# Mutating a minibinder against coactivator p15

The target was activated RNA polymerase II transcriptional coactivator p15 from Thoracicalcarea.

Target sequence: MSLKAGPVKKSRPSAKAEAKGDSGGGATSCEVVNGEPTWTIAPKRFVKIRKFKGKTYVDIREYWNDDKGDLKPGKKGISMSMEQWDMFTQIIPEISKRL

Starting minibinder: GNFYPIVIFKYPAKSSKEMLAKIREYLEDYRGKKIADVDVEIEKDMVSIEVTFESGQKIGLGFDYSDPDLTKEEIKKATIEILNQ

Co-folded model of the target and the binder:
């Protein structure tokens, strides 16, 4: 498994030629892991778009390696339904203003 | 609606035996909790199990394989038996 797109992190004059076209400057970009868009926000902490039983969730969660080295979701984290995500995103500007 | 953290585990099972072993593994830390509901769906390439506890917590188990040799009812029964051990 991989937490980041591409095996190579390089600075190039006109950016690298990965399929996603993102620069290598450390910008937050998603990787698709097992069909799920995934953003890394810290080591082993991801934001994922997950689908389960016809519903879509935004999952923010810590992951742990199992005995085979595969990442598994930890018990602590949050899954927001689309309704909860919509409400959450509406408050983000106010939260940011008060930081 | 209440805010209920759902933990979703997904695993590419290759057989019903493997799926049942993973159900036991993933539910180990939830044994003994009071069960409100167990809902099983079998879709084209996925078996989905949603357990709702009386606390309101939910856990989702998704298994990517087609044509399991178990019915929804058998999977539900096995899940309940695992949780009640």
């Amino acid at each position: 498994m991989s937490l980041k797109a591409g095996p190579v992190k390089k600075s190039r004059p006109s950016a690298k030629a990965e399929a996603k076209g993102d620069s290598g400057g450390g910008a937050t970009s998603c990787e698709v892991v097992n069909g799920e868009p995934t953003w890394t926000i810290a080591p082993k902490r991801f934001v994922k778009i997950r689908k389960f039983k016809g519903k879509t969730y935004v999952d923010i969660r810590e992951y742990w390696n199992d005995d085979k080295g595969d990442l598994k979701p930890g018990k602590k984290g949050i899954s927001m339904s689309m309704e909860q995500w919509d409400m959450f995103t509406q408050i983000i500007p106010e939260i940011s203003k008060r930081l | 609606g209440n805010f209920y953290p759902i933990v979703i585990f997904k695993y590419p099972a290759k057989s019903s035996k493997e799926m049942l072993a993973k159900i036991r593994e993933y539910l180990e830390d939830y044994r003994g909790k009071k069960i409100a509901d167990v809902d099983v769906e079998i879709e084209k390439d996925m078996v989905s199990i949603e357990v709702t506890f009386e606390s309101g917590q939910k856990i989702g188990l998704g298994f990517d394989y087609s044509d399991p040799d178990l019915t929804k009812e058998e999977i539900k029964k096995a899940t309940i038996e695992i949780l009640n051990q």

All structures and binding effects here were computed rather than measured, so experiments might tell a different story.

Design 1. The starting binder, the first incumbent, received V to F at position 7, S to T at position 48 and G to A at position 60. The combination was predicted to be very harmful. On the binder's first, third and fourth strands, V7 had grazed target R61, G74 and K75, S48 had rested against target F52 and K53, and G60 had just reached F52. Each mutation added bulk, so crowding was possible, but the variant had no reliable pose to confirm it.

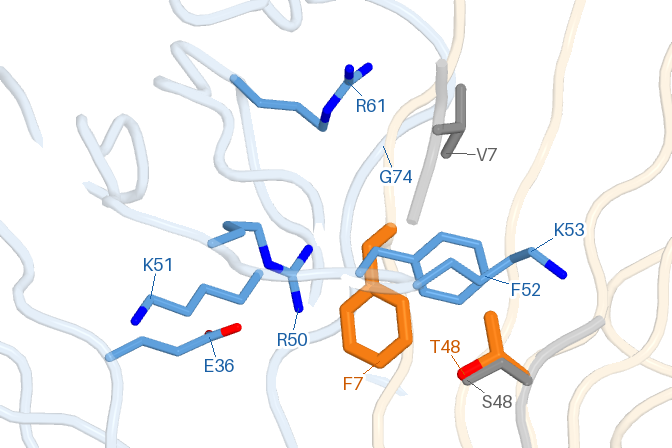
V to F at position 7 and S to T at position 48, overlaid on the incumbent's pose near target F52, K53, R61 and G74, with old side chains gray, new ones orange and target residues blue. Only one of the repeated predictions is pictured each time, with dashes for its possible hydrogen bonds; some don't hold up in repeat predictions, and the text doesn't count them.

Design 2. Changing N to T at position 2, D to E at position 29 and G to I at position 60 was predicted to impair binding. Binder N2, in a loop, and G60 had been marginal to the interface, while D29 on the first helix had lain against target K75. Glutamate preserved that charge, whereas isoleucine put a branched side chain where there had been none. No dependable complex emerged, leaving the cause open.

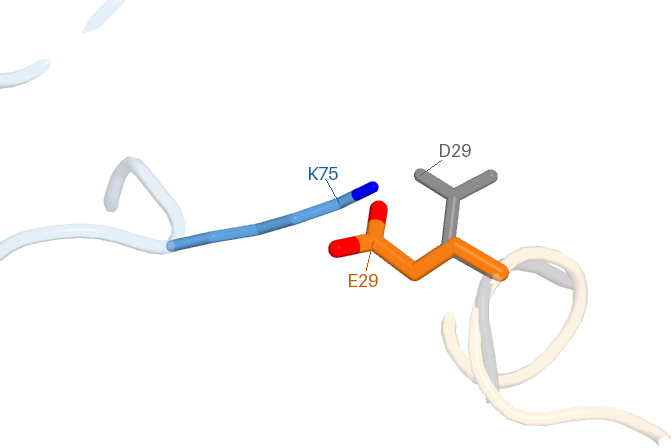
D to E at position 29, overlaid on the incumbent's pose beside target K75.

Design 3. This design combined N to V at position 2, I to Q at position 6 and I to A at position 8, and was predicted to be harmful. Both isoleucines, on the binder's first strand, had packed against target F52 and Y57 while their backbones made hydrogen bonds to the target. The new pose was uncertain, but polar glutamine and tiny alanine would probably cover those aromatic rings less well.

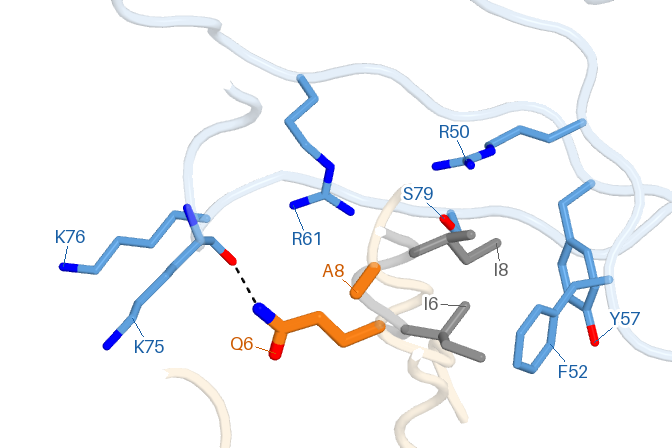
I to Q at position 6 and I to A at position 8, with target R50, F52, Y57, R61 and S79.

Design 4. With V to I at position 7, E to P at position 41 and L to F at position 61, binding was predicted to be severely impaired. All three original residues had touched the target only lightly, binder E41 at K53 and L61 at F52. Proline lacks a backbone NH and may have disturbed the binder's second strand, though the variant could not be placed well enough to tell.

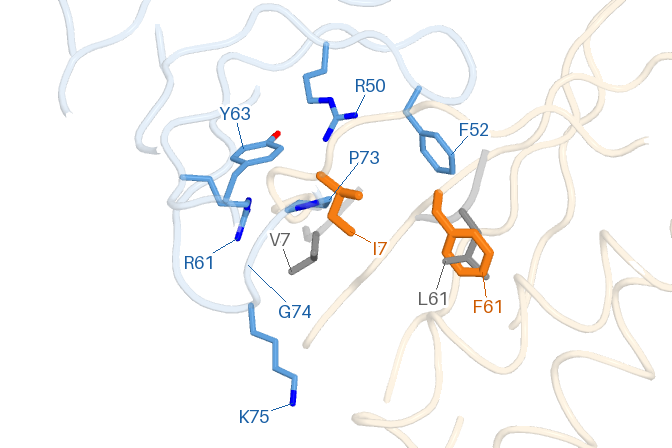
V to I at position 7 and L to F at position 61, overlaid on the incumbent's pose near target F52, R61, G74 and K75.

Design 5. Next came D to L at position 39, E to D at position 50 and L to M at position 61, together predicted to be harmful. Binder D39, on the second strand, had formed a salt bridge with target K53, and E50, on the third, had packed against F52 and K53. Leucine cannot pair with a charge, and aspartate has less reach than glutamate. Either could have mattered, but there was no trustworthy pose to inspect.

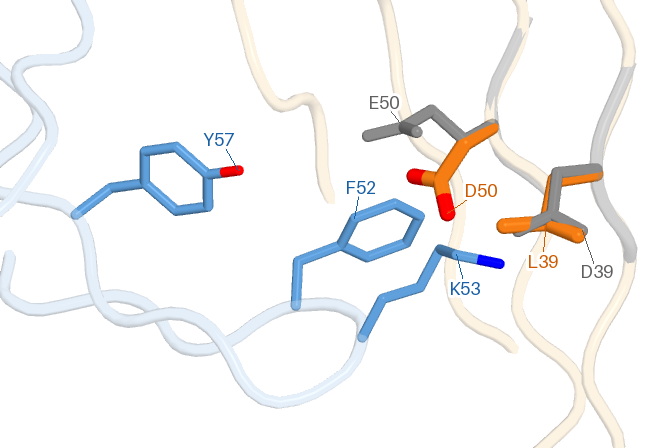
E to D at position 50 and D to L at position 39, overlaid on the incumbent's pose with target F52, K53 and Y57.

Design 6. The mutations F to A at position 3, P to K at position 5 and Y to K at position 11 were predicted to impair binding. In the binder's opening loop, F3 had leaned on target I78 and Q84 and P5 had brushed G77, while Y11 had no stable partner. The variant's placement was unresolved. Losing a ring and bringing lysines toward a lysine-rich surface were both plausible costs.

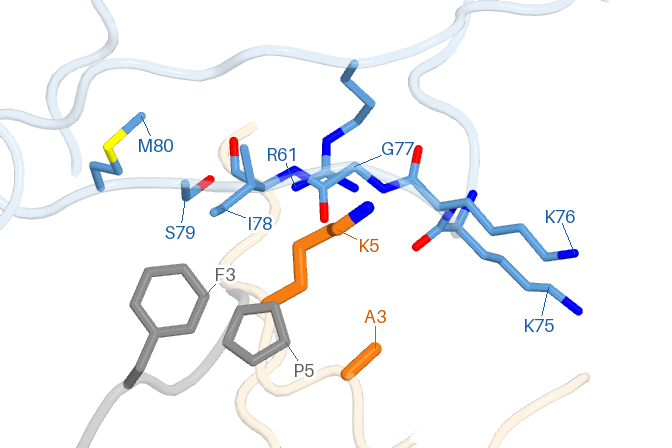
F to A at position 3 and P to K at position 5, overlaid on the incumbent's pose near target K75, K76, G77 and I78.

Design 7. The binder took V to T at position 7, K to W at position 10 and M to Q at position 46. This set was predicted to improve binding, and it became the incumbent. Binder K10 had formed a salt bridge with target E36. W10 gave that up, kept the hydrogen bond to the backbone of target K51, and spread across R50, F52, Y57, D59 and S79. A broad indole ring suits such a patch of aromatics and long side chains. Binder Q46 hydrogen bonded to the backbone of target K51 and K53 and touched F52, where methionine had made no lasting contact, while T7 only skimmed target S79.

The pose also shifted. Binder I6 lost its backbone bonds to target R61 and S79, I8 switched its backbone bond from R50 to R61, and binder F9 and Y11 reached target K75 and K72, respectively. Tryptophan looked like the main contributor, but its effect was not isolated.

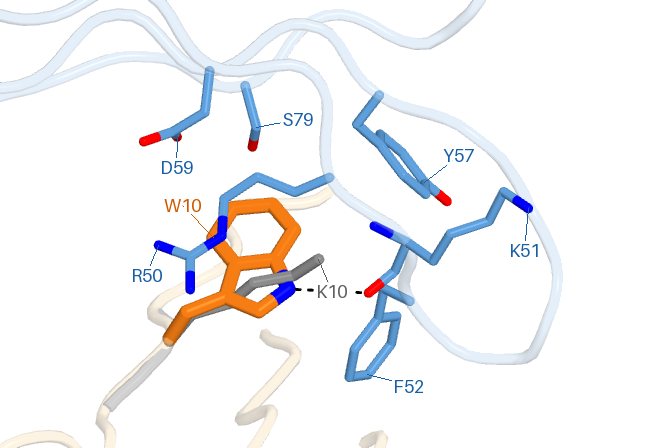
K to W at position 10, with the two binders overlaid beside target R50, K51, F52, Y57, D59 and S79.

Design 8. Introducing I to H at position 8, D to Y at position 39 and Q to W at position 46 was predicted to be strongly harmful. The complex could not be modelled reliably. Histidine put a polar ring where binder I8 had met target F52 and Y57, tyrosine removed an acid paired with target K53, and tryptophan replaced the amide that had bonded to the target's backbone. Any of these might have accounted for the result.

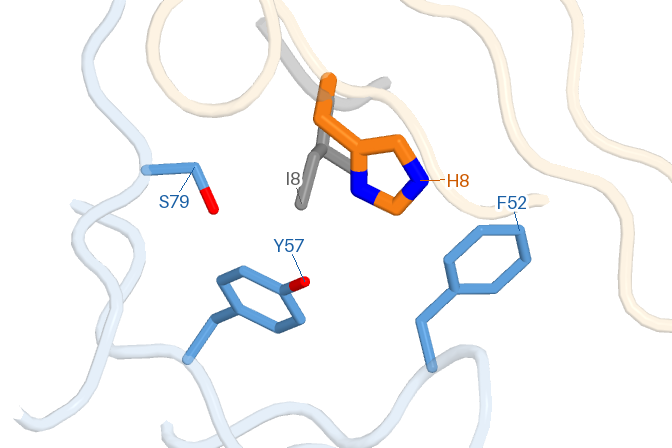
I to H at position 8, with target F52, Y57 and S79.

Design 9. Here the mutations were Y to M at position 11, E to D at position 25 and G to S at position 62. They were predicted to be helpful and were carried forward. On the first helix, binder E25 had offered only a backbone hydrogen bond to target K75. D25 kept it and added salt bridges to K72 and K75, perhaps because the shorter acid sat better between the lysines. Binder S62 settled against target F52, which glycine had hardly reached, and M11 held on to target P73 but let go of K72.

Elsewhere, binder Y26 gained packing and a hydrogen bond to the backbone at target P73, and binder F9 met target R61. Binder Q46 lost its hydrogen bonds, suggesting that they were dispensable.

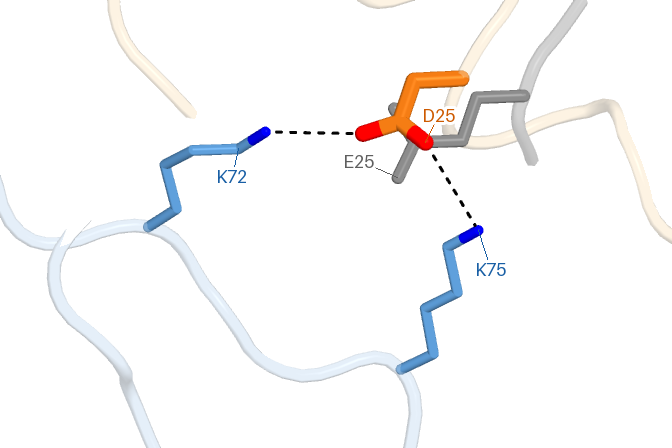
E to D at position 25, with target K72 and K75.

Design 10. A large impairment of binding was predicted for W to E at position 10, E to H at position 50 and S to W at position 62. Glutamate removed the ring that had covered the target's F52 and Y57 patch, and may have brought a negative charge near target D59. Histidine replaced binder E50, by then in a salt bridge with target K53, and tryptophan demanded far more room than serine beside F52. With no credible pose, these remained inferences.

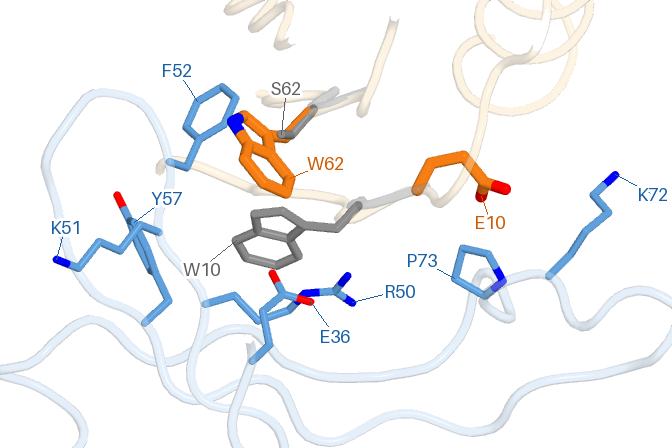
W to E at position 10 and S to W at position 62, overlaid on the incumbent's pose near target R50, K51, F52 and Y57.

Design 11. This variant carried P to R at position 5, D to S at position 29 and E to Q at position 50, and was predicted to be very harmful. Binder P5 and D29 had been only in glancing contact with target Q84 and K75. Glutamine kept the shape of E50 but not the charge that paired with target K53. All three mutations made the binder more positive, a likely liability against this basic surface, although no firm binding mode was found.

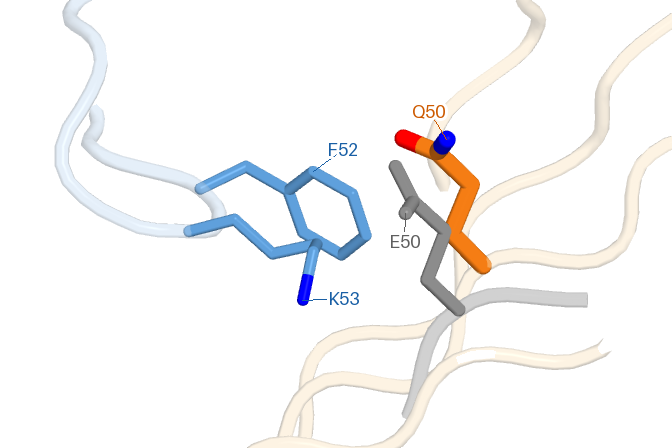
E to Q at position 50, with target F52 and K53.

Design 12. Together, Y to L at position 26, S to A at position 62 and K to S at position 77 were predicted to impair binding greatly. Binder Y26 had lain against target P73 and K75 and hydrogen bonded to the P73 backbone, whereas L26 had no persistent contact. Binder A62 still packed against target F52, and position 77, on the second helix, stayed out of the interface. Binder Q46 regained a bond to target K51, but F9 lost target R61 and W10 lost its packing on K51 and F52. The missing tyrosine was the likeliest cause.

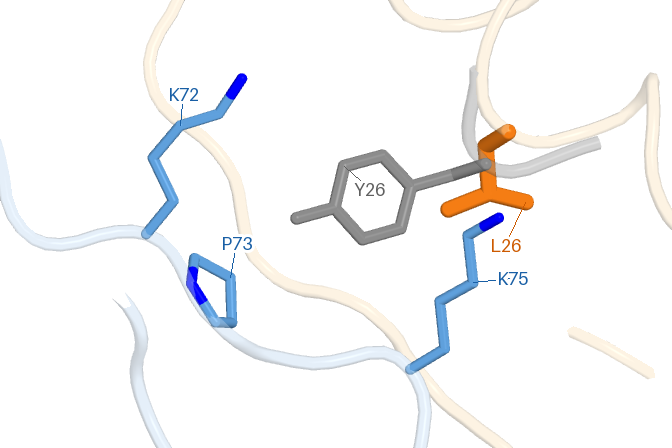
Y to L at position 26, with target K72, P73 and K75.

Design 13. The set of K to N at position 22, S to V at position 48 and L to F at position 61 was predicted to improve binding, making it the new incumbent. Binder K22 had found no steady partner, but N22 hydrogen bonded to target K72, replacing a potentially repulsive charge with a neutral amide. V48 met target F52 and K53 as serine had, with a more nonpolar surface. F61, like leucine, scarcely reached F52, and its presence here suggested that it had not been solely responsible in design 4.

Binder E28 also gained a salt bridge to target K75. Meanwhile, binder D25 lost its bridge to target K72, I6 left Y57, and E41 left K53.

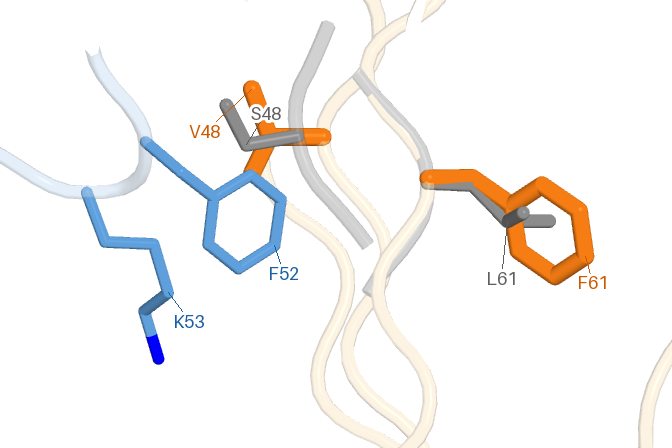
S to V at position 48 and L to F at position 61, with target F52 and K53.

Design 14. Mutating N to L at position 22, Y to F at position 26 and E to D at position 50 was predicted to be highly harmful. Leucine could not reproduce the hydrogen bond to target K72, and phenylalanine lacked the hydroxyl for bonding to the target's P73 backbone. Aspartate shortened the acid facing target K53, as in design 5. The pose was too uncertain to apportion the loss.

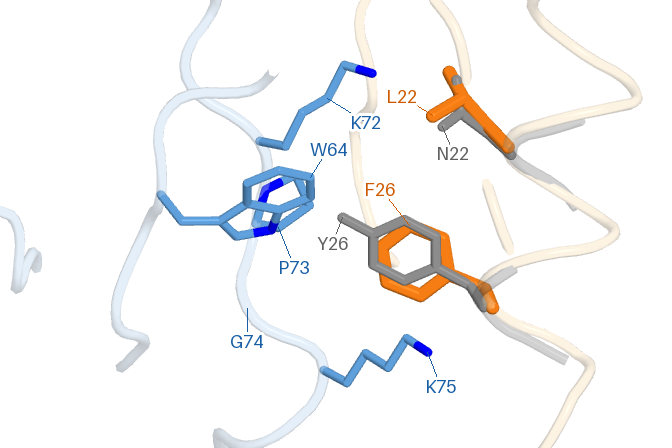
Y to F at position 26 and N to L at position 22, overlaid on the incumbent's pose near target W64, K72, P73 and K75.

Design 15. Three mutations on the first helix, E to W at position 18, Y to M at position 26 and E to Y at position 28, were predicted to impair binding sharply. Binder position 18 had no stable target contact before or after. M26 still touched target K75 but lost tyrosine's packing and hydrogen bond at P73, while Y28 offered nothing in place of the salt bridge to K75. Leucine, phenylalanine and methionine at position 26 had all appeared in poorer designs, consistent with a role for the tyrosine hydroxyl.

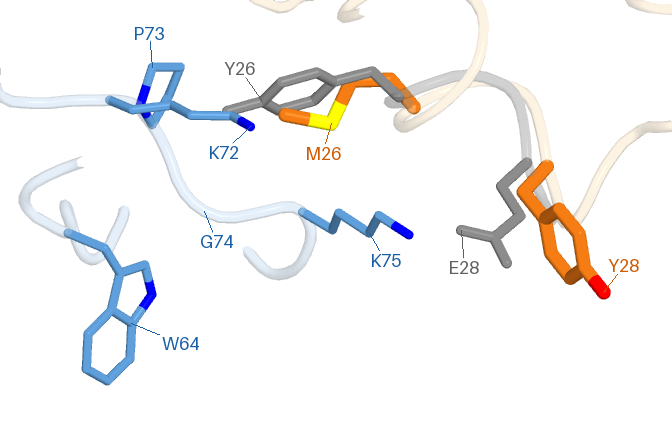
Y to M at position 26 and E to Y at position 28, with target K72, P73 and K75.

Design 16. For I to V at position 8, F to Q at position 9 and D to H at position 39, the predicted effect was very harmful. Valine trimmed the binder side chain lying on target F52 and Y57, glutamine removed a ring resting on target R61 and K75, and histidine displaced an acid paired with K53. These were plausible losses, though the variant yielded no convincing complex.

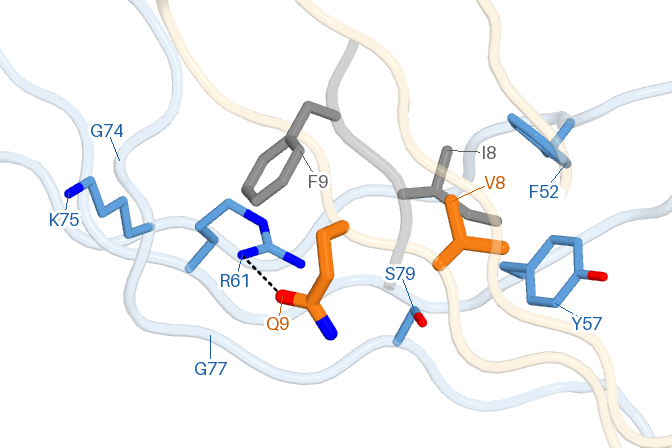
I to V at position 8 and F to Q at position 9, with target F52, Y57, R61 and K75.

The best overall was design 13, which also carried the mutations of designs 7 and 9. It had a confidently modelled interface and was predicted to bind far better than the starting binder.

Final sequence: GNFYPITIFWMPAKSSKEMLANIRDYLEDYRGKKIADVDVEIEKDQVVIEVTFESGQKIGFSFDYSDPDLTKEEIKKATIEILNQ

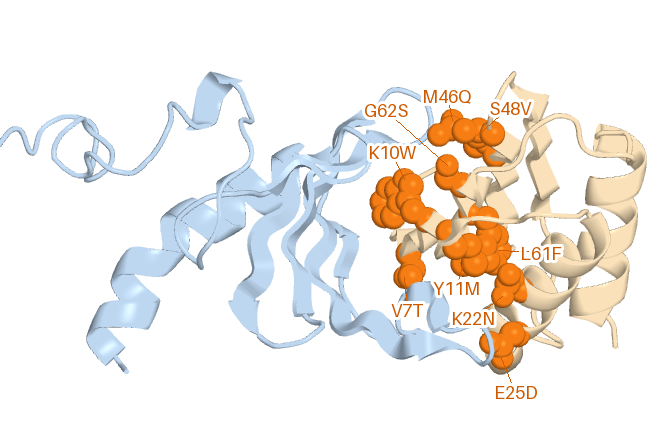
The whole final complex, with the target pale blue, the binder pale orange and side chains that differ from the start shown as orange spheres.

The predictions favored nonpolar cover for target F52 and Y57, centered on binder I8 and W10, with I6, V48 and a small residue at position 62 around F52. On the same first strand, I8 made a backbone hydrogen bond to target R61, the ring of F9 lay on R61 and K75, and M11 touched P73. The target's lysines were best met with acidic or polar partners: binder D39 and E50 for K53, D25 and E28 for K75, and N22 for K72. Binder Y26 supplied both a ring and a hydroxyl at target P73.

The predictions argued against smaller or polar residues at binder position 8, losing the rings at positions 9 and 10, replacing Y26, removing the acids facing the lysines, shortening E50, and adding positive charge. Because every design changed several residues at once, these preferences are inferences from combinations and are less certain for any one position.